# Nanobody designs against ribosomal protein bS20

The target is the bacterial small ribosomal subunit protein bS20.

Target sequence: MANHKSSLKRIRANEAKRLRNRYQHKTTRTMVKKLRATHDKVAASDLYKQVASALDKLAKKNIIHKNKAANQKSKLAKLVNKLAA

Starting nanobody, numbered sequentially along the chain: QVQLQESGGGLVQPGGSLRLSCAASGDSISDYNPGWYRQSPGKQRELVATIMSDGETDHVYSVKGRFTISRENAKNAWYLQMNSLKPEDTGVYYCHAINANGNESWGQGTQVTVSS

Structure prediction before any mutation:
Amino acid sequence: MANHKSSLKRIRANEAKRLRNRYQHKTTRTMVKKLRATHDKVAASDLYKQVASALDKLAKKNIIHKNKAANQKSKLAKLVNKLAA
Amino acid sequence: QVQLQESGGGLVQPGGSLRLSCAASGDSISDYNPGWYRQSPGKQRELVATIMSDGETDHVYSVKGRFTISRENAKNAWYLQMNSLKPEDTGVYYCHAINANGNESWGQGTQVTVSS
């Protein structure tokens, strides 16, 4: 029989890690939603920096594919660049 | 910056209940994604439950059906209702929040002890 206490600690730690990854992913989606709703170009440009960093972190942790992060960053940059100054 | 303060911890028998509160000040929590972490003795701090700005909740499996996270934006607060407590739930519980700009804030922690 496997080491029961060690197996339970690993299961608990893995559950906490999976929840943290879901939380980070959903938080990044919240940031993207805020950026899409931001119409002031200065505010949107500043927020874009934080959103791009968050997308890159998701890709580094393999929560999303790096191509998805790059595509999202490109679409959001175009959105921000089209805003009236 | 939001400032966070926990309350509601204490000593409780196995099977008992506690309600943790996190009071926020200095900023509105409406754009925040709150969570509760816990740190058991000798272990690292672990995420237990989250609630998104749109109200979506998530929990680790070990507390599903026993713990419920909720929020009251009008009171600038969120909560962790802990039912059917077990000795393994013992630890320091920290409230935590991330805003839509990616900024994080932490409370100072409240002790929960589940013991006979």

All structures and outcomes are computed rather than measured, so every statement about binding is a prediction.

## 1. S53A/G102R

Binder Ser53 in CDR2 grazes target Thr30, and Gly102 in CDR3 grazes target Met31. The modelled interface deteriorates sharply, and the starting design remains the running best. No reliable pose emerges, so the contacts offer no explanation.

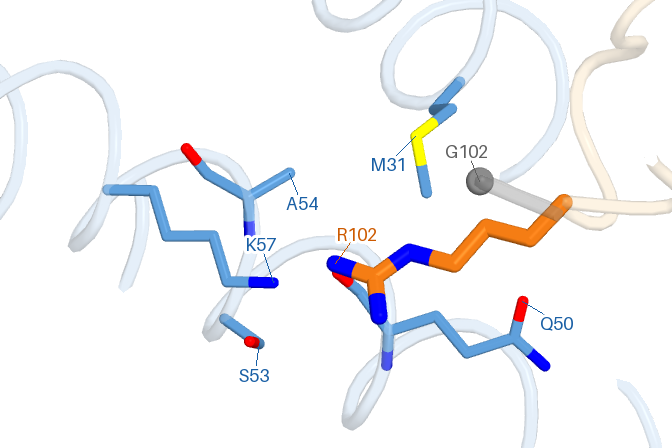
G102R near target Met31, Gln50 and Lys57, with the old side chain gray, the new one orange and target residues blue. Here and below, any dashes link polar atoms that lie close in one sampled model; some don't hold up in repeat predictions, and the text doesn't count them.

## 2. D31G/N101D

Asp31 in CDR1 has no stable contact, while Asn101 in CDR3 hydrogen-bonds to target Lys34 and packs against target Leu47. The prediction is essentially unchanged, and neither edit is kept. Gly31 also stays clear of the target. Asp101 forms a salt bridge with Lys34, which may merely offset the contacts it replaces.

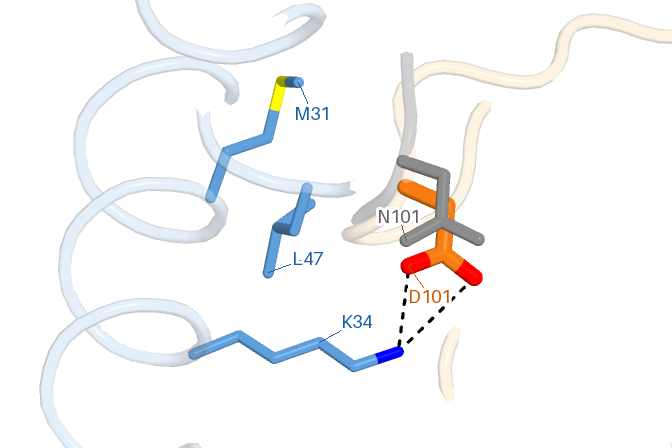
N101D beside target Met31, Lys34 and Leu47.

## 3. S53P/N101S

Ser53 lightly touches target Thr30, and Asn101 contacts target Lys34 and Leu47. This design comes out far behind in the prediction. Pro53 makes no lasting contact, Ser101 only brushes target Met31, Leu47 and Gln50, and framework Glu46 loses its salt bridge to target Arg12. Proline may strain the CDR2 loop, though its effect is not isolated.

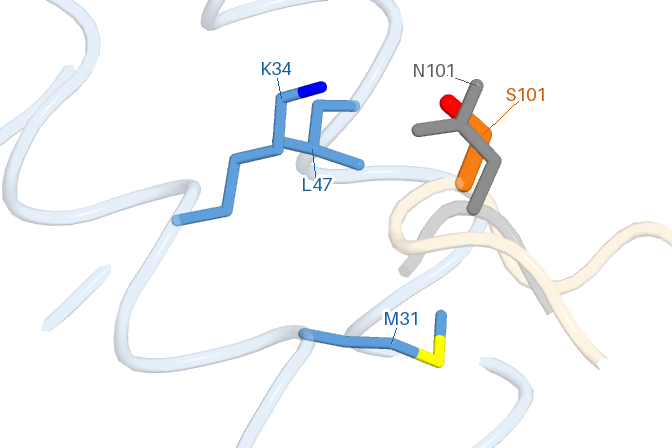
N101S beside target Met31, Lys34 and Leu47.

## 4. H96K/A100V

In CDR3, His96 packs against and hydrogen-bonds to target Tyr23, and Ala100 rests against target Lys34. The modelled interface improves, making this the running best.

Lys96 has no stable contact, while Val100 keeps the packing and may cover more of the lysine's hydrocarbon stem. Binder Arg38 no longer sits near the like-charged target Arg12, but the Glu46 salt bridge and the Asn101 hydrogen bond also disappear. Neither edit can be credited alone.

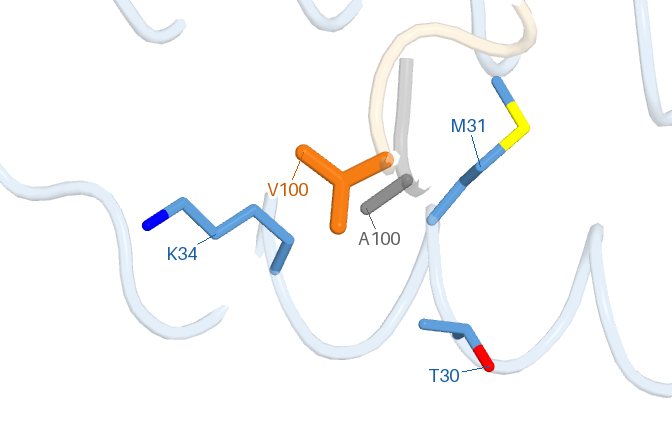
A100V beside target Thr30, Met31 and Lys34.

## 5. T50I/D58E

In CDR2, Thr50 packs against target Tyr23, and Asp58 lies against target Leu19 while forming salt bridges with Arg22 and Lys26. The design falls far behind the running best in the prediction and has no dependable pose. Glutamate preserves the charge, so its extra length or the bulkier branch of isoleucine may be the difficulty.

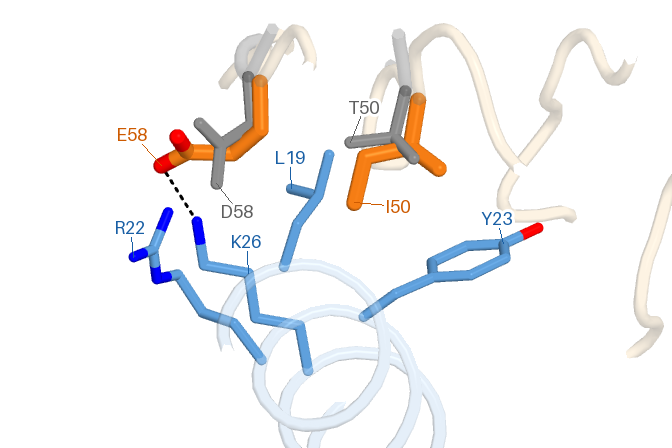
T50I/D58E beside target Leu19, Arg22, Tyr23 and Lys26.

## 6. N33Y/M52D

Asn33 in CDR1 hydrogen-bonds to target Thr30 and, through a backbone contact, to Tyr23. Met52 in CDR2 packs against target Tyr23 and Lys26. The modelled interface deteriorates severely, leaving no trustworthy pose. Tyrosine may be too large for the polar site that asparagine fills, or aspartate may be costly to bury beside the target's ring.

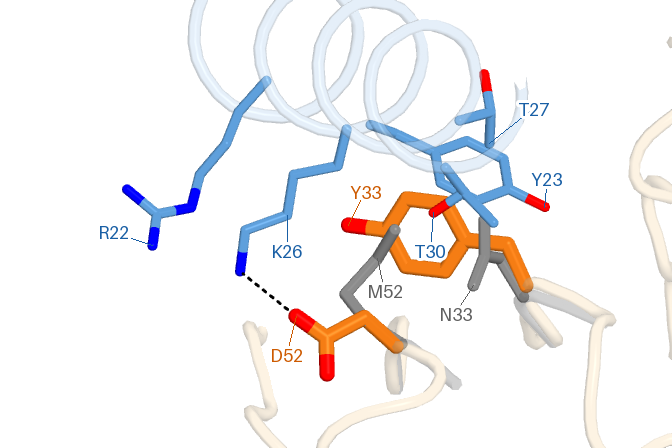
N33Y/M52D beside target Tyr23, Lys26, Thr27 and Thr30.

## 7. M52Y/G102I

Met52 lies against target Tyr23 and Lys26, and Gly102 skims target Met31. The prediction puts this design far behind.

Tyr52 keeps the same partners, and Ile102 finds no stable one. New polar contacts form with target Arg22, Lys26 and Thr27, but framework Leu47 loses its packing against target Arg20 and Tyr23. The added bulk may shift the binder at the expense of that packing.

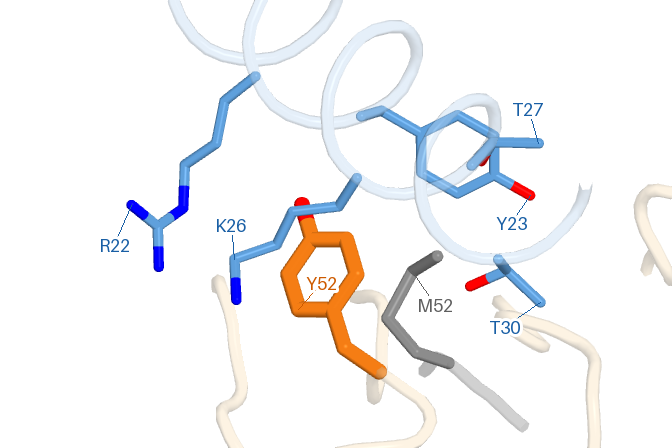
M52Y beside target Arg22, Tyr23 and Lys26.

## 8. D31N/N101R

In the running best, Asp31 grazes target Thr30, and Asn101 brushes target Met31, Leu47 and Gln50. The modelled interface holds about level, and the edits are not carried forward. Arg101 forms a salt bridge with target Asp46 and packs against Gln50, while Asn31 has no steady partner. Binder Asn33 loses its hydrogen bond to Thr30, which may cancel any gain.

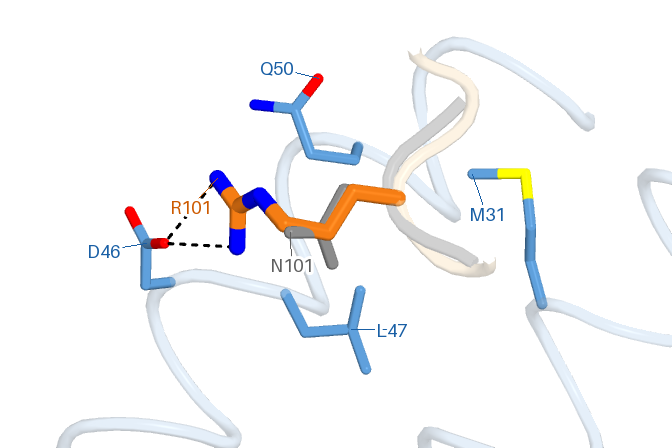
N101R beside target Asp46, Leu47 and Gln50.

## 9. D58I/V100P

Asp58 contacts target Leu19, Arg22 and Lys26, and Val100 packs against target Lys34. A large deterioration follows in the model, with no credible pose. Isoleucine cannot form the salt bridges of aspartate, and proline restricts the CDR3 backbone, so either edit could be responsible.

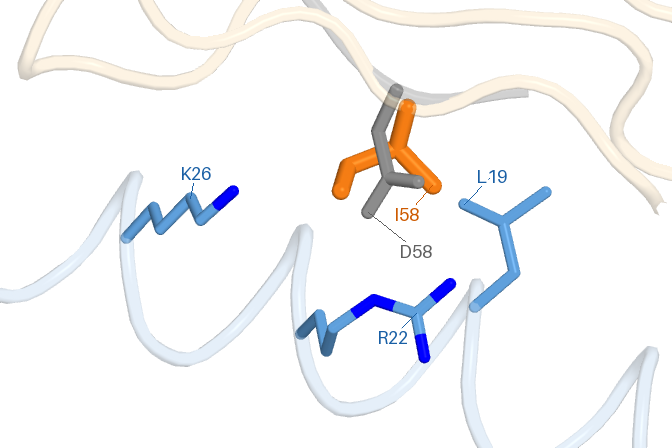
D58I laid onto the earlier design's pose, beside target Leu19, Arg22 and Lys26.

## 10. P34V/G35Q

Pro34 and Gly35 in CDR1 both touch target Tyr23 only lightly. The design comes out far behind in the prediction and yields no reliable pose. Glutamine may crowd the space that glycine leaves beside the ring, but there are no contacts to confirm this.

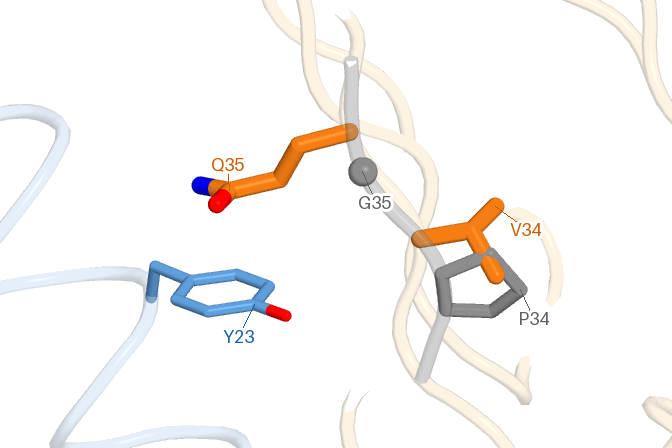
P34V/G35Q beside target Tyr23.

## 11. N101R/G102I

Asn101 brushes target Met31, Leu47 and Gln50, and Gly102 brushes Met31. The modelled interface deteriorates, so design 4 remains the running best.

Arg101 again engages target Asp46 and Gln50, Ile102 packs against Met31, and binder Asp31 gains a salt bridge to target Lys34. These gains do not explain the result. Since N101R was part of a neutral pair in design 8, suspicion falls on replacing the flexible glycine.

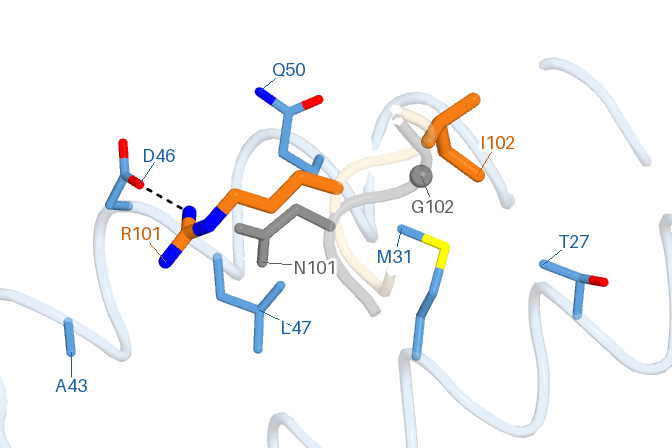
N101R/G102I beside target Met31, Asp46, Leu47 and Gln50.

## 12. T50F/N101Q

Thr50 packs against target Tyr23, while Asn101 skims target Met31, Leu47 and Gln50. This design comes out ahead in the prediction and becomes the running best.

Phe50 spreads across target Leu19, Arg22, Tyr23 and Lys26, and binder Tyr37 now also meets Tyr23. Gln101 keeps the same light contacts as asparagine. The phenyl ring is the likelier contributor, since it suits a helical face made of leucine, tyrosine and the stems of basic residues, but the pair does not prove it.

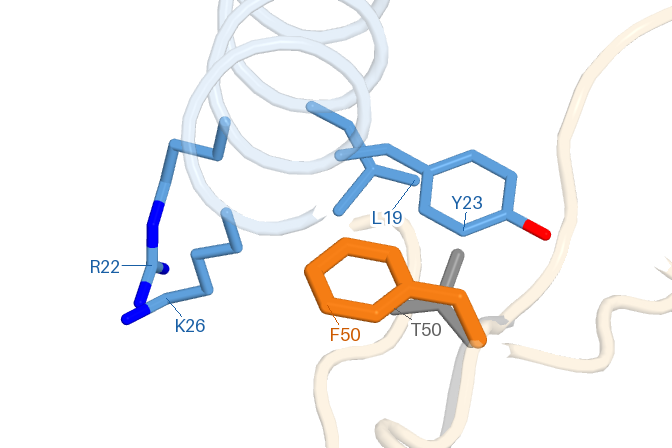
T50F beside target Leu19, Arg22, Tyr23 and Lys26.

## 13. F50R/E56W

Phe50 covers target Leu19, Arg22, Tyr23 and Lys26, and Glu56 in CDR2 forms a salt bridge with Lys26. The modelled interface deteriorates greatly, and no dependable pose is found. Arginine would bring positive charge to an already basic patch, and tryptophan may add more bulk than its edge accommodates.

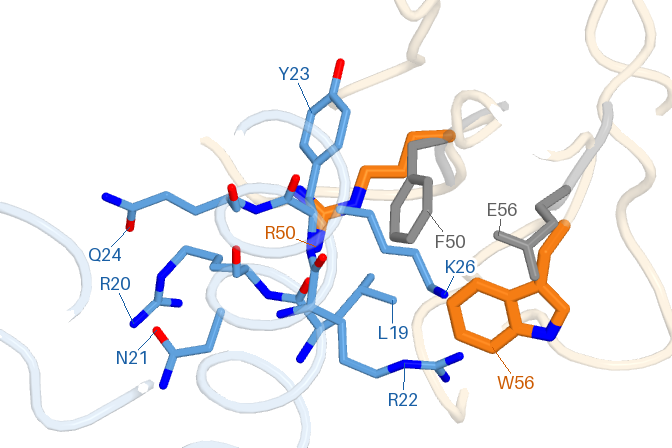
F50R/E56W laid onto the earlier design's pose, beside target Leu19, Arg22, Tyr23 and Lys26.

## 14. S53H/G102Y

Ser53 and Gly102 make only glancing contact with target Thr30 and Met31, respectively. In the prediction, the design comes out behind. His53 packs against Thr30 and Tyr102 against target Thr27 and Met31, but binder Met52 loses target Tyr23. Larger side chains at the rim may pull the binder away from its central packing.

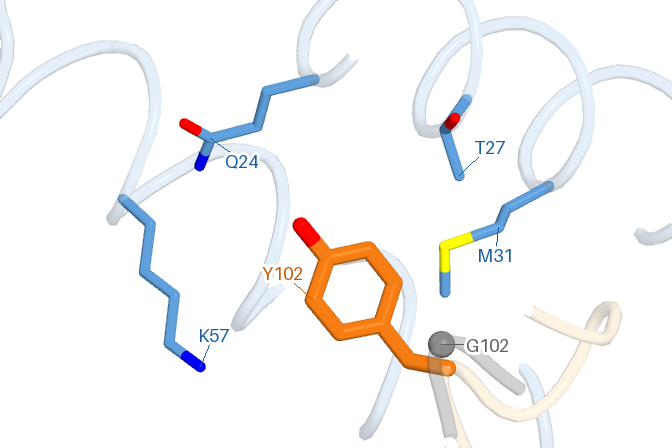
G102Y beside target Gln24, Thr27 and Met31.

## 15. M52S/I98K

Met52 packs against target Tyr23 and Lys26, and Ile98 in CDR3 against target Tyr23 and Thr27. The prediction barely moves, and design 12 stays the running best. Ser52 retains Lys26 and Lys98 retains Thr27, but both lose Tyr23. Phe50 may cover the ring well enough to make that loss tolerable.

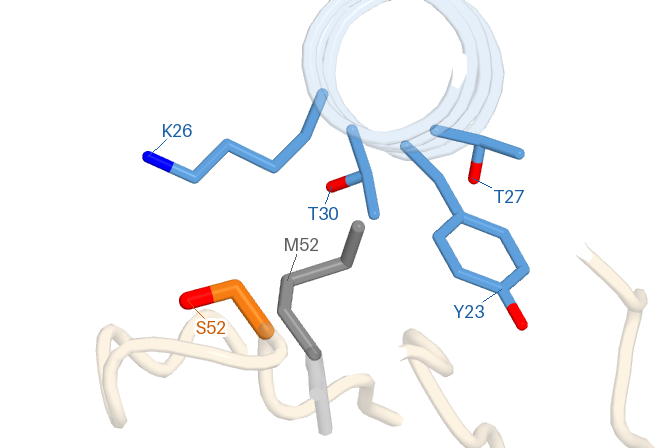
M52S beside target Tyr23 and Lys26.

## 16. D31P/G102H

Asp31 forms a salt bridge with target Lys34 in the running best, and Gly102 grazes target Met31. The design lands far behind in the prediction.

Pro31 only brushes target Thr30, and His102 packs against Met31. Binder Met52 and Ile98 both lose Tyr23, but design 15 tolerated a similar loss, so that alone is a weak explanation. The missing salt bridge or altered loop shapes may matter more.

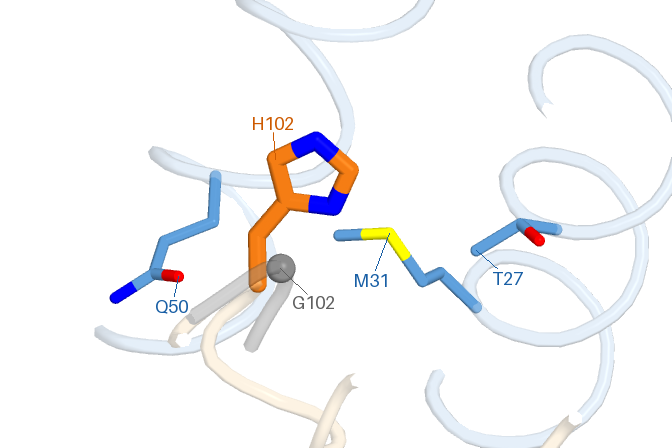
G102H beside target Thr27, Met31 and Gln50.

## 17. D58S/K96R

Asp58 packs against target Leu19 and Arg22 and forms a salt bridge with the latter, while Lys96 skims target Tyr23. The modelled interface deteriorates, and the edits are dropped. Arg96 makes the same faint contact as lysine, whereas Ser58 only grazes Leu19 and Arg22. Loss of the acidic side chain is the more plausible cause.

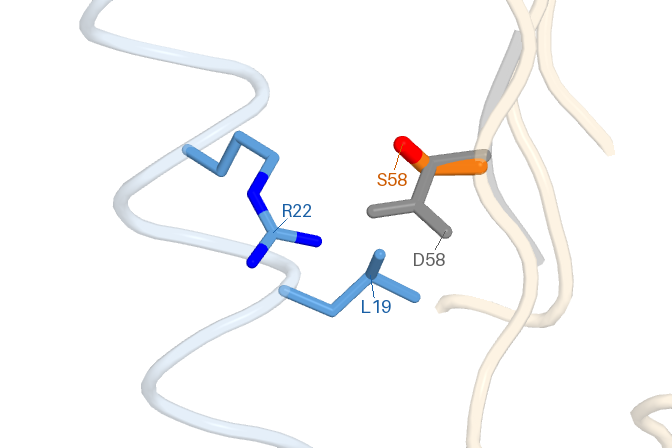
D58S beside target Leu19 and Arg22.

## 18. P34M/E56S

Pro34 lightly touches target Tyr23, and Glu56 forms a salt bridge with target Lys26. The design comes out ahead in the prediction, and both edits are kept.

Met34 makes a backbone hydrogen bond with Tyr23, while Ser56 only brushes Lys26. Binder Asn33 trades its backbone bond with Tyr23 for packing and gains a hydrogen bond to target Thr27. Binder His59 gains a backbone bond with target Arg18, and binder Tyr37 loses Tyr23. Replacing proline frees a backbone NH, which may explain the gain, although valine offered the same in design 10, where it accompanied G35Q.

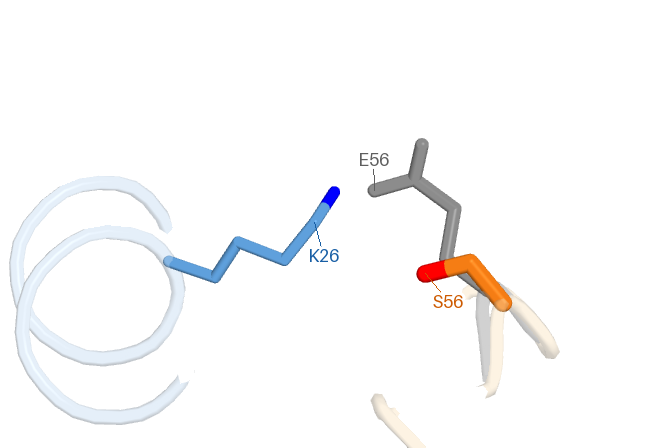
E56S beside target Lys26.

## The final design

Design 18 is the best overall. It carries P34M/T50F/E56S/H96K/A100V/N101Q, has a confidently modelled interface and comes out far ahead of the start in the prediction.

Final sequence: QVQLQESGGGLVQPGGSLRLSCAASGDSISDYNMGWYRQSPGKQRELVAFIMSDGSTDHVYSVKGRFTISRENAKNAWYLQMNSLKPEDTGVYYCKAINVQGNESWGQGTQVTVSS

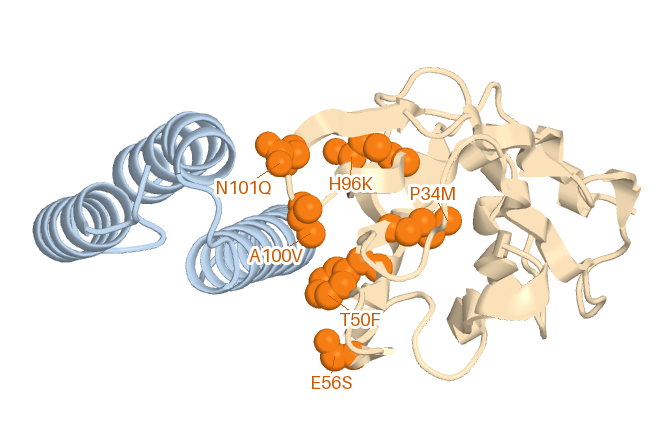
The final complex, with the target pale blue, the binder pale orange and side chains that differ from the start as orange spheres.

## What the target wants from a binder

The predictions favor nonpolar coverage of the helical face around target Leu19 and Tyr23. An aromatic ring at binder position 50 sits at its centre, supported by framework Leu47 and Val60. Met52 and Ile98 add packing but appear replaceable.

Around this core, the models favor aspartate at binder position 58, paired with target Arg18 and Arg22, and asparagine at 33, bonded to target Thr27 and Thr30. Backbone hydrogen bonds link binder Met34, His59 and Tyr61 to target Tyr23, Arg18 and Glu15, respectively. A small hydrophobic residue at binder position 100 meets target Lys34.

Salt bridges from binder positions 56 and 101 appear optional. Every design that replaces Ser53, Asp58 or Gly102, or introduces a proline, falls behind, as does the one placing arginine at 50. Because all edits come in pairs, these are patterns rather than isolated effects, but the predictions favor preserving the central packing and keeping positions 53 and 102 small.